Redesigning an 85-Residue Minibinder Against a DUF1801 Domain-Containing Protein

The target is a DUF1801 domain-containing protein, and the sequence used may be one domain of it.

Target sequence: MTDPRVEEYLAGLADLDARVLPRVQEVRSIVAELAPEAVESFSYGLVGWKLRRKPLLYVGGFARHVGLYATPSGHEAFAAELSQYKQGKGSVQLPLDRDLPTDLVRRIVAFRVEQVAGG

Starting minibinder sequence: MSKEEELRKIFRKLKKSVKDLKEMEELIRLIKEAIAEAFGGELDEEDLEAFREQEEFVEEYGDAYEDAVEIMEQLAIKKLRKRLQ

Predicted complex (target, then binder):
Amino acid sequence: MTDPRVEEYLAGLADLDARVLPRVQEVRSIVAELAPEAVESFSYGLVGWKLRRKPLLYVGGFARHVGLYATPSGHEAFAAELSQYKQGKGSVQLPLDRDLPTDLVRRIVAFRVEQVAGG
Amino acid sequence: MSKEEELRKIFRKLKKSVKDLKEMEELIRLIKEAIAEAFGGELDEEDLEAFREQEEFVEEYGDAYEDAVEIMEQLAIKKLRKRLQ
């Protein structure tokens, strides 16, 4: 069951670099695989997920990067591997001129699923 | 210059400025003024809710001010296009 605002948002990513949409879709695919019960919606102007009514993570497309927002504790758990990217305390910019770090994204999503499900 | 190009130019300047700003309230005020001017009047409830969401998001996820500016730009451009059609 897809929030129609998500599809509208994804269509709007056509305004951006052609690499943006496929990468956002790759993150969506990872979440669907690792958290099939998570509810996807358009929130904060981004694609977001809740698992057991708790925020799981968000993803969005930007002019020169894909933004991933997996909470401060999620980002801290991977601080060493994320140190190569521009980031805030709960956000990271994954630049388009480098490959999406798919394995790292998968591990971050899996970690967040464990946090939400375990708590 | 089209209205869309003018709006993108304003947001580009704001994005540059936000690297030095640490006050989300000032950023939101500047964005509200830009959007209201572009749409010829007051912001509607959908706009106000989007701004409240961005303020909450930055507080929860920290230091994502540049992203918040781009998100608000994306939302504003979408609304402008709908209004012009």
């Amino acid at each position: 069951m897809t929030d129609p605002r998500v599809e509208e948002y994804l269509a709007g990513l056509a305004d951006l670099d052609a690499r943006v949409l496929p990468r956002v879709q790759e993150v969506r695919s990872i979440v669907a695989e690792l958290a099939p019960e998570a509810v996807e919606s358009f929130s904060y102007g981004l694609v977001g997920w809740k698992l057991r009514r708790k925020p799981l993570l968000y993803v969005g497309g930007f002019a020169r990067h894909v933004g991933l927002y997996a909470t401060p504790s999620g980002h801290e758990a991977f601080a060493a591997e994320l140190s190569q990217y521009k980031q805030g305390k709960g956000s990271v910019q994954l630049p388009l001129d480098r490959d999406l770090p798919t394995d790292l994204v998968r591990r971050i999503v899996a970690f967040r699923v464990e946090q939400v499900a375990g708590g | 210059m089209s209205k869309e190009e003018e709006l993108r130019k304003i947001f580009r300047k704001l994005k540059k400025s936000v690297k030095d700003l640490k006050e989300m309230e000032e950023l939101i005020r500047l964005i509200k003024e830009a959007i209201a001017e572009a749409f010829g009047g007051e912001l509607d409830e959908e706009d106000l809710e989007a701004f409240r969401e961005q303020e909450e998001f930055v507080e929860e996820y920290g230091d994502a001010y540049e992203d918040a500016v781009e998100i608000m730009e994306q939302l504003a451009i979408k609304k402008l296009r709908k209004r012009l059609q």

Every structure and every binding outcome described here was computed by a model; none was measured in a laboratory.

The first variant changed four binder residues at the end of helix 3 and in the loop after it: glutamate 59 to isoleucine, tyrosine 61 to phenylalanine, aspartate 63 to asparagine and alanine 64 to valine. It was predicted to bind more tightly than the starting design, and it became the working design. Tyr61 had packed on the target's Tyr58, Tyr69, Thr71 and Gly90. Phe61 kept all of these but Thr71, added the target's Tyr44, and made backbone hydrogen bonds to Lys89, Gly90 and Ser91. Asn63 gained a side-chain hydrogen bond to the backbone of the target's Gln87, and the backbone of Ile59 gained one to Lys89. Val64, like Ala64, made only slight contact. Phenylalanine's lack of a hydroxyl may suit this aromatic patch, but the four replacements were not separated.

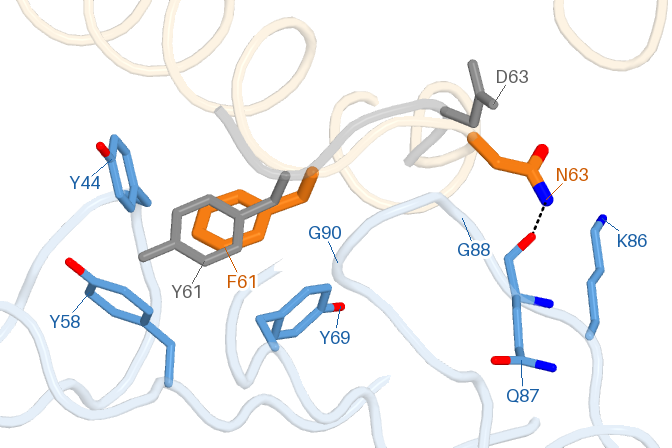
Tyrosine 61 to phenylalanine and aspartate 63 to asparagine, near target residues Tyr44, Tyr58, Tyr69, Lys86, Gln87, Gly88 and Gly90; the old side chains are gray, the new ones orange and the target's residues blue. Only one of the repeated predictions is pictured each time, with dashes for its possible hydrogen bonds; the text goes by what most predictions agree on, which may be fewer bonds.

The next variant combined glutamate 53 to leucine, phenylalanine 57 to glutamate and glutamate 60 to serine, all in helix 3, with isoleucine 71 to tyrosine in helix 4. It was predicted to bind far more weakly, so the working design stood. In that design Glu53 hydrogen-bonded to the backbone of the target's Tyr44, Phe57 packed on Tyr44, Leu46 and Tyr69, and Ile71 packed on Gly45, Leu46 and Phe62. The model found no reliable placement for the variant, so its new contacts cannot be read. One likely contributor is the charge that Glu57 would bring to a greasy, aromatic site.

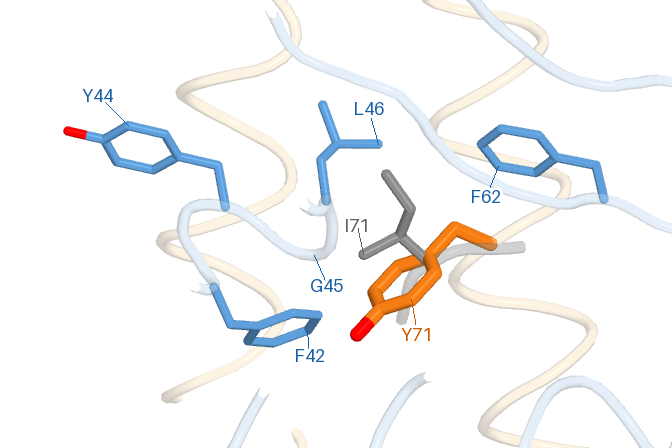
Isoleucine 71 to tyrosine, with target residues Phe42, Tyr44, Gly45, Leu46 and Phe62.

Glutamate 60 to aspartate, glycine 62 to alanine and aspartate 67 to glutamate were then tried together. The prediction was far weaker binding, and the variant was set aside. Asp67, in helix 4, packed on the target's Phe62 and hydrogen-bonded to His65 and Tyr69, while the backbone of Gly62, in the loop, hydrogen-bonded to Ser91. Again no dependable pose emerged. Glutamate carries the same charge as aspartate but is longer, so it may not fit the space Asp67 fills; the change at Gly62 could equally be to blame.

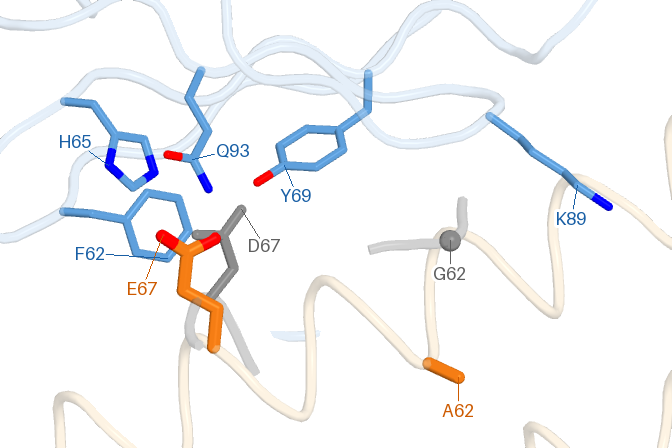
Aspartate 67 to glutamate and glycine 62 to alanine, with target residues Phe62, His65, Tyr69, Lys89 and Gln93.

Another variant carried phenylalanine 61 to aspartate, isoleucine 71 to glycine, and lysines 78 and 82 to asparagine, the last three in helix 4. Compared with the working design, it was predicted to bind far more weakly and was dropped. Asp61 made new side-chain hydrogen bonds to the target's Lys89, Gly90 and Ser91 but lost the packing on Tyr44, Tyr58 and Tyr69. Gly71 lost nearly all its contact, and neither asparagine kept its lysine's salt bridge with the target's Glu8. The binder also shifted on the surface, and Arg8 lost its salt bridge with Asp15. The new polar contacts probably could not repay so much lost packing and charge pairing.

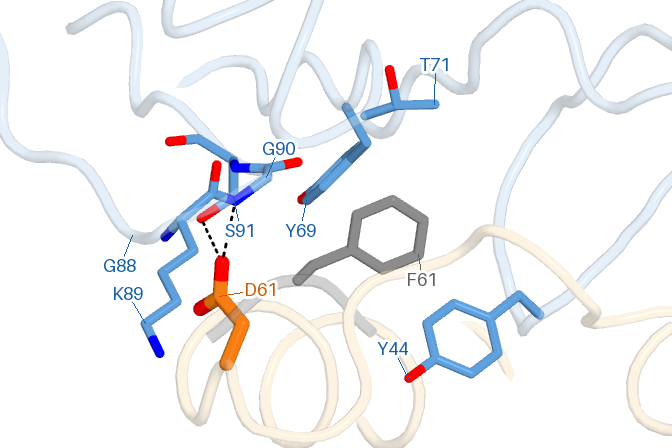
Phenylalanine 61 to aspartate, with target residues Tyr44, Tyr69, Thr71, Gly88, Lys89, Gly90 and Ser91.

Next came lysine 15 to proline in helix 1, isoleucine 59 to methionine, glutamate 70 to tyrosine and lysine 78 to glutamate. This variant was also predicted to bind far more weakly, leaving the working design in place. Tyr70 still packed on the target's Phe62 but lost Glu70's hydrogen bond to the backbone of Ala63. Met59 lost contact with Lys89. At position 78 a salt bridge with the target's Glu8 gave way to two negative charges side by side, a repulsion that probably contributed.

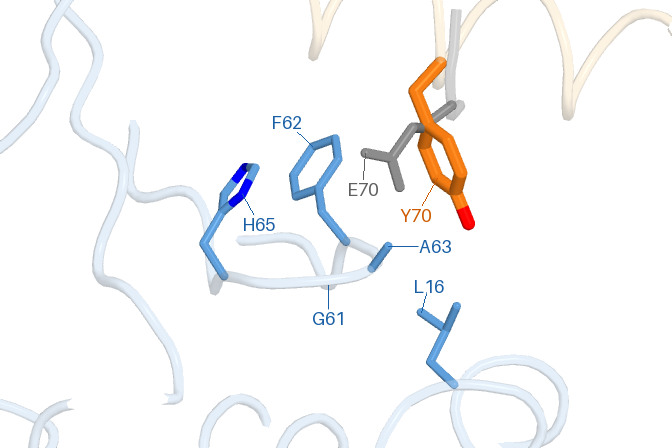
Glutamate 70 to tyrosine, with target residues Leu16, Gly61, Phe62, Ala63 and His65.

The variant that followed joined isoleucine 59 to serine, glutamate 60 to lysine, glycine 62 to serine and aspartate 67 to glutamate. Its predicted binding was far weaker, and it was not carried forward. The contacts at stake were the backbone hydrogen bonds from Ile59 to the target's Lys89 and from Gly62 to Ser91, and Asp67's contacts with Phe62, His65 and Tyr69. With no trustworthy pose, the contacts do not show which replacement did the harm. Glutamate 67 had now appeared twice, each time alongside a change at Gly62.

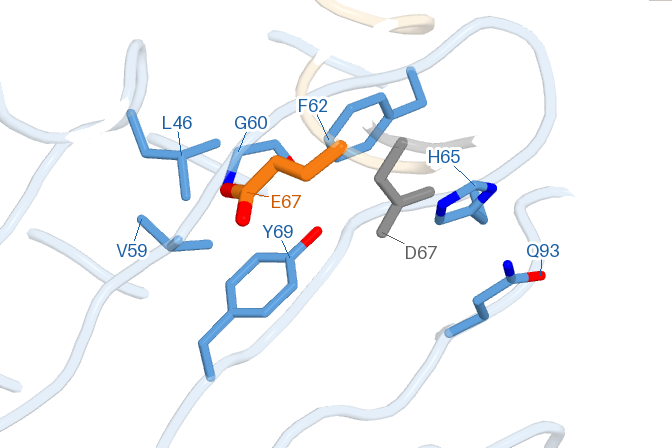
Aspartate 67 to glutamate, the variant laid onto the earlier design's pose, with target residues Leu46, Val59, Gly60, Phe62, His65, Tyr69 and Gln93.

Methionine 24 to phenylalanine in helix 2, phenylalanine 61 to asparagine, valine 64 to aspartate and glutamine 74 to arginine made up another variant. It, too, was predicted to bind far more weakly than the working design, which remained unchanged. Asp64 gained a salt bridge with the target's Lys86 and a hydrogen bond to Gln93. Against that, Asn61 kept only a backbone hydrogen bond to Gly90, and Arg74 lost Gln74's hydrogen bond to the backbone of Gly61. Position 24 touched nothing before or after. Small, polar asparagine probably cannot replace an aromatic ring among the target's tyrosines.

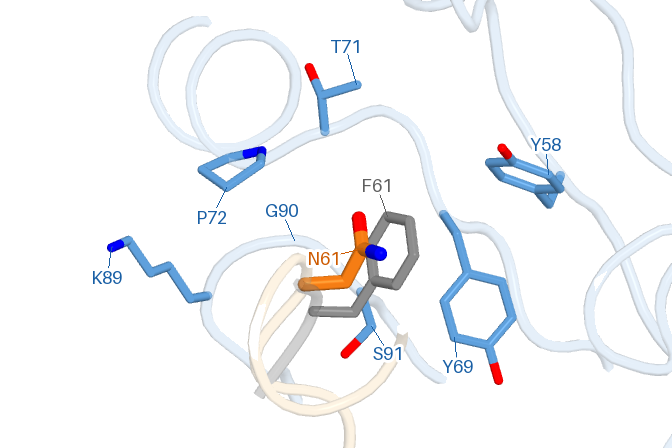
Phenylalanine 61 to asparagine, with target residues Tyr58, Tyr69, Thr71, Pro72, Lys89, Gly90 and Ser91.

Glutamate 53 to valine, glutamate 56 to phenylalanine, glutamate 60 to glutamine and glycine 62 to leucine were tested as a set. The model expected far weaker binding, and the set was rejected. Glu53 and Glu56 both packed on the target's Tyr44, and Glu53 also hydrogen-bonded to its backbone. No firm pose was found, but valine's nonpolar side chain could not make that hydrogen bond, which may be part of the loss.

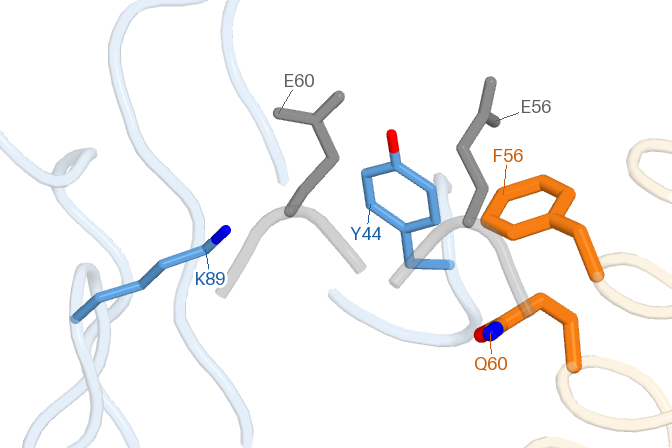
Glutamate 56 to phenylalanine and glutamate 60 to glutamine, the variant laid onto the earlier design's pose, with target residues Tyr44 and Lys89.

Two of the same positions changed again in a variant with glutamate 53 to proline, glutamate 56 to isoleucine and valine 64 to serine. It was predicted to bind far more weakly, so the working design held. Pro53 only grazed the target's Tyr44, and Ile56 lost it altogether. Nearby, Phe61 lost its packing on Tyr69 and its backbone hydrogen bond to Lys89. Proline tends to disrupt helices, so Pro53 may have disturbed helix 3 beyond its own position.

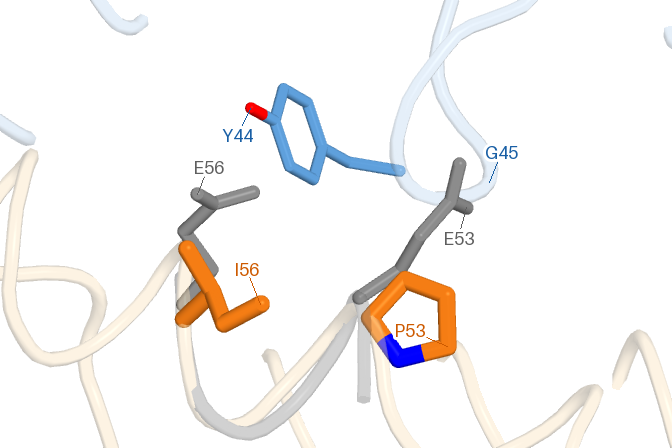
Glutamate 53 to proline and glutamate 56 to isoleucine, with target residues Tyr44 and Gly45.

Three helix 3 residues were replaced next: glutamine 54 to leucine, glutamate 56 to methionine and phenylalanine 57 to isoleucine. Predicted binding fell far below that of the working design, which was kept. Gln54 had hydrogen-bonded to the backbone of the target's Tyr44, and Phe57 had packed on Tyr44, Leu46 and Tyr69. The variant gave no reliable pose. Leucine cannot make Gln54's hydrogen bond, and isoleucine has no aromatic ring to offer; either lack could have mattered.

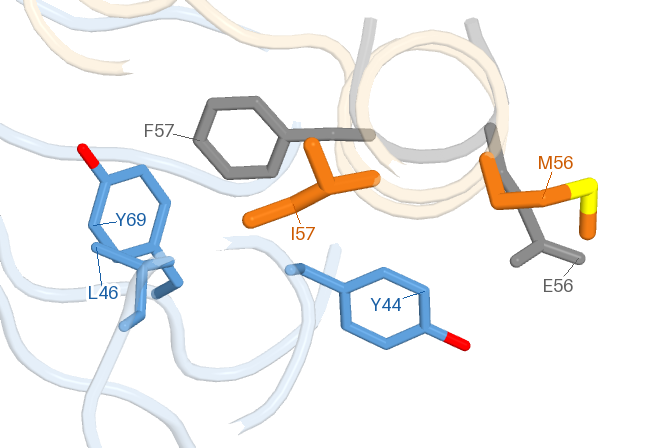
Phenylalanine 57 to isoleucine and glutamate 56 to methionine, with target residues Tyr44, Leu46 and Tyr69.

In a further variant, phenylalanines 57 and 61 both became tyrosine, glutamate 66 became lysine and leucine 75 became proline. The outcome was a prediction of far weaker binding, and nothing was carried forward. Glu66, in helix 4, had formed a salt bridge with the target's Lys86, and Leu75 had packed on Phe42. No dependable pose was available for comparison. Lysine 66 would set two positive charges near each other, a plausible source of trouble, though the tyrosines and the proline remain suspects.

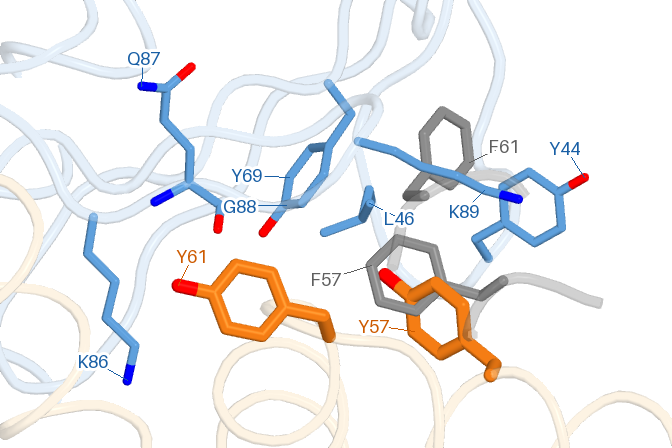
Phenylalanines 61 and 57 to tyrosine, the variant laid onto the earlier design's pose, with target residues Tyr44, Leu46, Tyr69, Lys86, Gln87, Gly88 and Lys89.

Isoleucine 59 to glutamate, asparagine 63 to aspartate and leucine 75 to phenylalanine came next. This variant was predicted to bind about as tightly as the working design, which was retained. Glu59 lost the backbone hydrogen bond to the target's Lys89, Asp63 lost the contacts with Gln87, and Phe75 no longer touched Phe42. The contacts alone would suggest a loss, and they do not explain why none was predicted. The first two replacements restored the starting side chains, so the earlier gain may owe little to them.

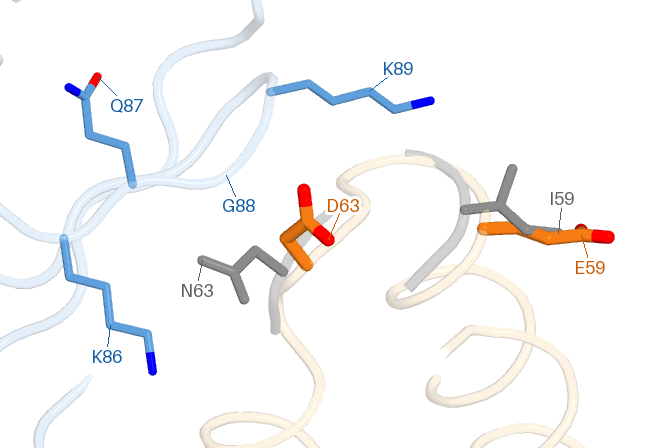
Asparagine 63 to aspartate and isoleucine 59 to glutamate, with target residues Lys86, Gln87, Gly88 and Lys89.

Glutamine 54 to isoleucine, phenylalanine 57 to asparagine, asparagine 63 to isoleucine and glutamate 70 to leucine were then combined. Far weaker binding was predicted, and the working design stayed as it was. Ile54 packed on the target's Tyr44 without the hydrogen bond to its backbone. Asn57 kept Tyr44 but lost Leu46 and Tyr69. Leu70 kept its packing on Phe62 but, being nonpolar, could not hydrogen-bond to the backbone of Ala63. Ile63 exchanged Gln87 for Tyr69. The shared loss is probably one of polar partners and aromatic packing together.

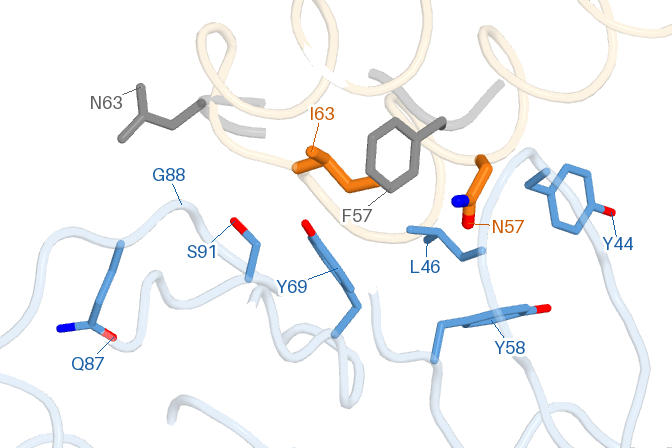
Phenylalanine 57 to asparagine and asparagine 63 to isoleucine, with target residues Tyr44, Leu46, Tyr58, Tyr69, Gln87, Gly88 and Ser91.

The following variant held arginine 8 to lysine in helix 1, glutamate 53 to tyrosine, phenylalanine 57 to glycine and glutamate 70 to aspartate. It was predicted to bind far more weakly and was discarded. Lys8 kept the positive charge but not the salt bridge with the target's Asp15. Tyr53 packed on Tyr44 without Glu53's hydrogen bond, and Asp70 kept Phe62 but lost the backbone of Ala63. Gly57 touched nothing, and Phe61 lost its packing on Tyr58 and Tyr69. Glycine's lack of a side chain probably left a gap in the aromatic contact.

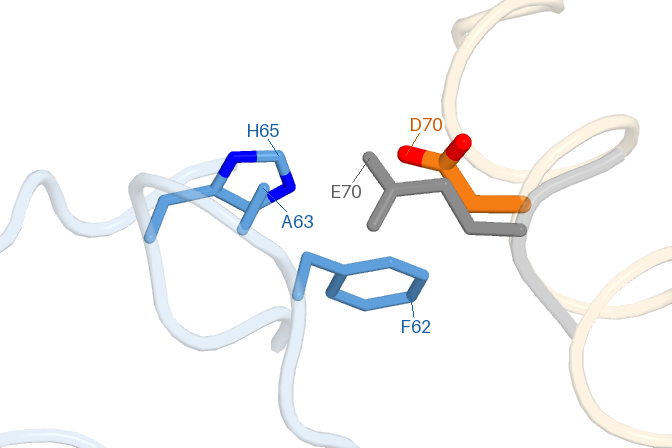
Glutamate 70 to aspartate, with target residues Phe62, Ala63 and His65.

Asparagine 63 to serine, valine 64 to isoleucine and glutamine 74 to tryptophan formed another variant. It was predicted to bind more weakly than the working design, though the drop was not among the largest. Trp74 packed on the target's Tyr9, Gly12 and Leu13 but gave up the hydrogen bond to the backbone of Gly61. Ile64 packed on Gln93, and Ser63 moved from Gln87 to Tyr69. Arg8 also lost its salt bridge with Asp15. The bulky tryptophan may have gained surface at the expense of better-placed contacts elsewhere.

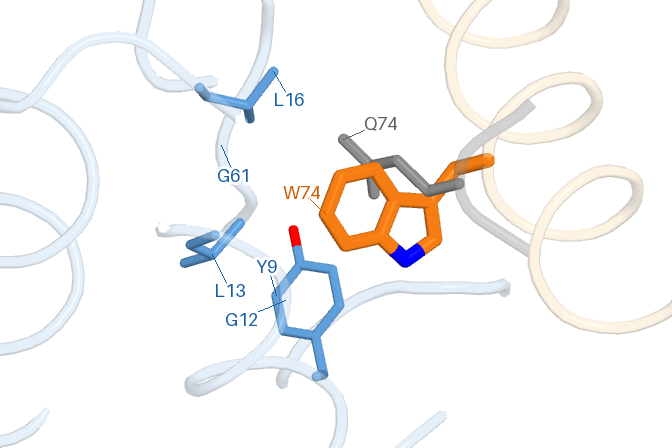
Glutamine 74 to tryptophan, with target residues Tyr9, Gly12, Leu13, Leu16 and Gly61.

Glutamate 60 to lysine, glutamate 66 to aspartate and leucine 75 to histidine were tried together. The variant was predicted to bind more tightly, and it replaced the working design. Lys60 gained a hydrogen bond to the target's Tyr44, where Glu60 had made only slight contact. Asp66 kept the salt bridge with Lys86 and added a hydrogen bond to Gln93. His75 lost Leu75's packing on Phe42, evidently a tolerable cost in this company. The added polar contacts at positions 60 and 66 probably helped, but their shares cannot be separated.

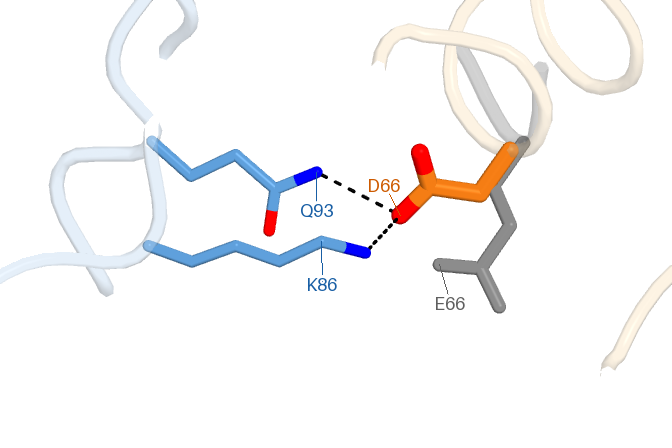
Glutamate 66 to aspartate, with target residues Lys86 and Gln93.

On this new working design, arginine 8 was changed to histidine, glutamate 70 to tryptophan and glutamine 74 to methionine. Predicted binding was far weaker, and the replacements were not kept. Trp70 packed on the target's Leu16, Phe62 and Ala63 but lost the hydrogen bond to the backbone of Ala63. Met74 lost its own to Gly61, and His8 no longer reached Asp15. Extra aromatic surface probably did not make up for the lost polar contacts.

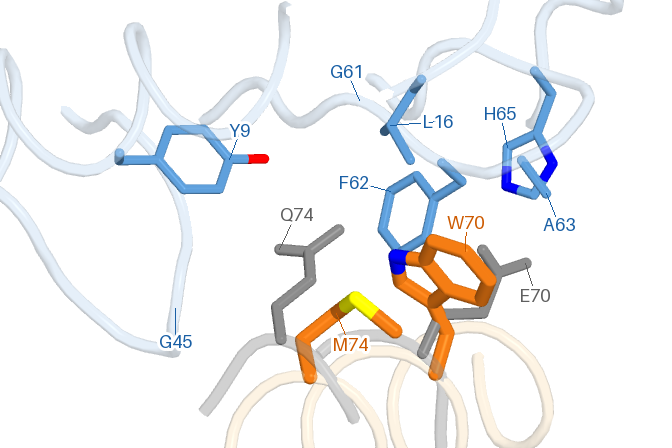
Glutamate 70 to tryptophan and glutamine 74 to methionine, with target residues Tyr9, Leu16, Gly45, Gly61, Phe62, Ala63 and His65.

Lysine 60 to glutamine, phenylalanine 61 to leucine and glutamine 74 to threonine made the next variant. It was predicted to bind far more weakly, and the working design again stood. At stake were Lys60's hydrogen bond to the target's Tyr44, Phe61's packing on Tyr44, Tyr58, Tyr69 and Gly90, and Gln74's hydrogen bond to the backbone of Gly61. No reliable pose was found. Leucine is greasy but not aromatic, which may make it a poor substitute for Phe61.

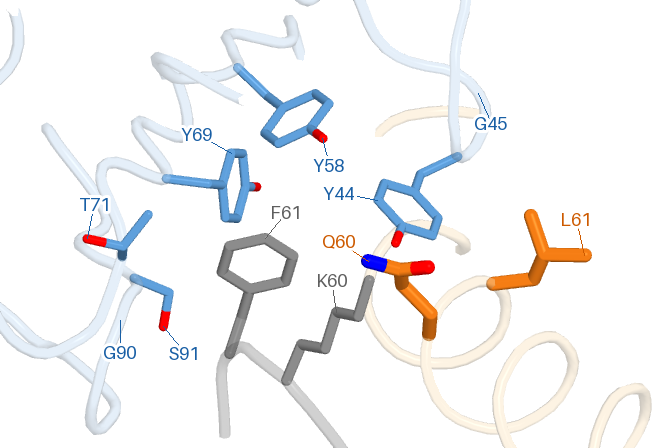
Phenylalanine 61 to leucine and lysine 60 to glutamine, the variant laid onto the earlier design's pose, with target residues Tyr44, Gly45, Tyr58, Tyr69, Thr71, Gly90 and Ser91.

The best design overall was therefore the one with Lys60, Asp66 and His75 added to Ile59, Phe61, Asn63 and Val64. It was predicted to bind far more tightly than the starting design.

Best minibinder sequence: MSKEEELRKIFRKLKKSVKDLKEMEELIRLIKEAIAEAFGGELDEEDLEAFREQEEFVIKFGNVYDDAVEIMEQHAIKKLRKRLQ

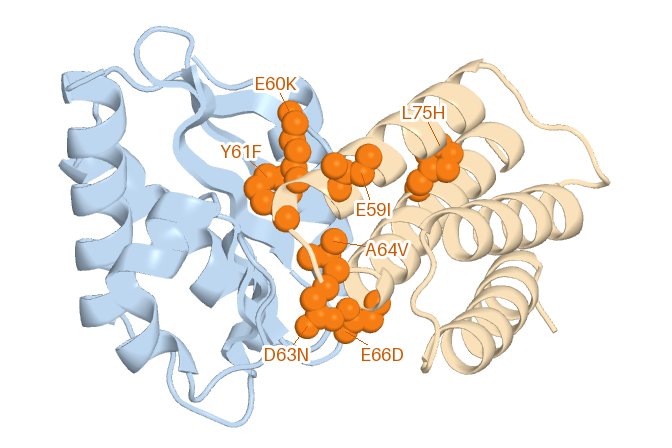
The whole final complex, with the target in pale blue, the binder in pale orange and the side chains that differ from the start shown as orange spheres.

What the predictions favor is a binder with an aromatic center and a well-matched polar rim. Phe57 and Phe61 fill the center, against the target's Tyr44, Leu46, Tyr58 and Tyr69. Charged, small polar or nonaromatic replacements there always came with far weaker predicted binding. Tyrosine did too when placed at both positions, though other changes came with it. Ile71 adds greasy contact with Leu46 and Phe62.

Around this center, side chains that hydrogen-bond to the target's backbone look valuable: Glu53 and Gln54 at Tyr44, Glu70 at Ala63 and Gln74 at Gly61. Tyrosine, leucine, aspartate and tryptophan at position 70 all kept the packing on Phe62 but lost the hydrogen bond, and all fared far worse in mixed company. Asp67 and Gly62 are best left alone, although they were always changed together or with other residues.

Charge should oppose charge. The predictions favor positive side chains at positions 8, 78, 81 and 82, facing the target's Asp15 and Glu8, and a negative one at 66, facing Lys86, where aspartate is a good choice. Lysine at 60 belongs to the best design, yet it also appeared in a variant that failed badly, so its value depends on its neighbors. Positions 59, 63 and 75 seem more forgiving, since changing all three at once left predicted binding about the same. The things to avoid are like charges set face to face, proline within the helices, and new surface contact bought by giving up the central aromatics or the hydrogen bonds around them. Because the replacements were made in groups, these remain leanings rather than proven rules for single residues.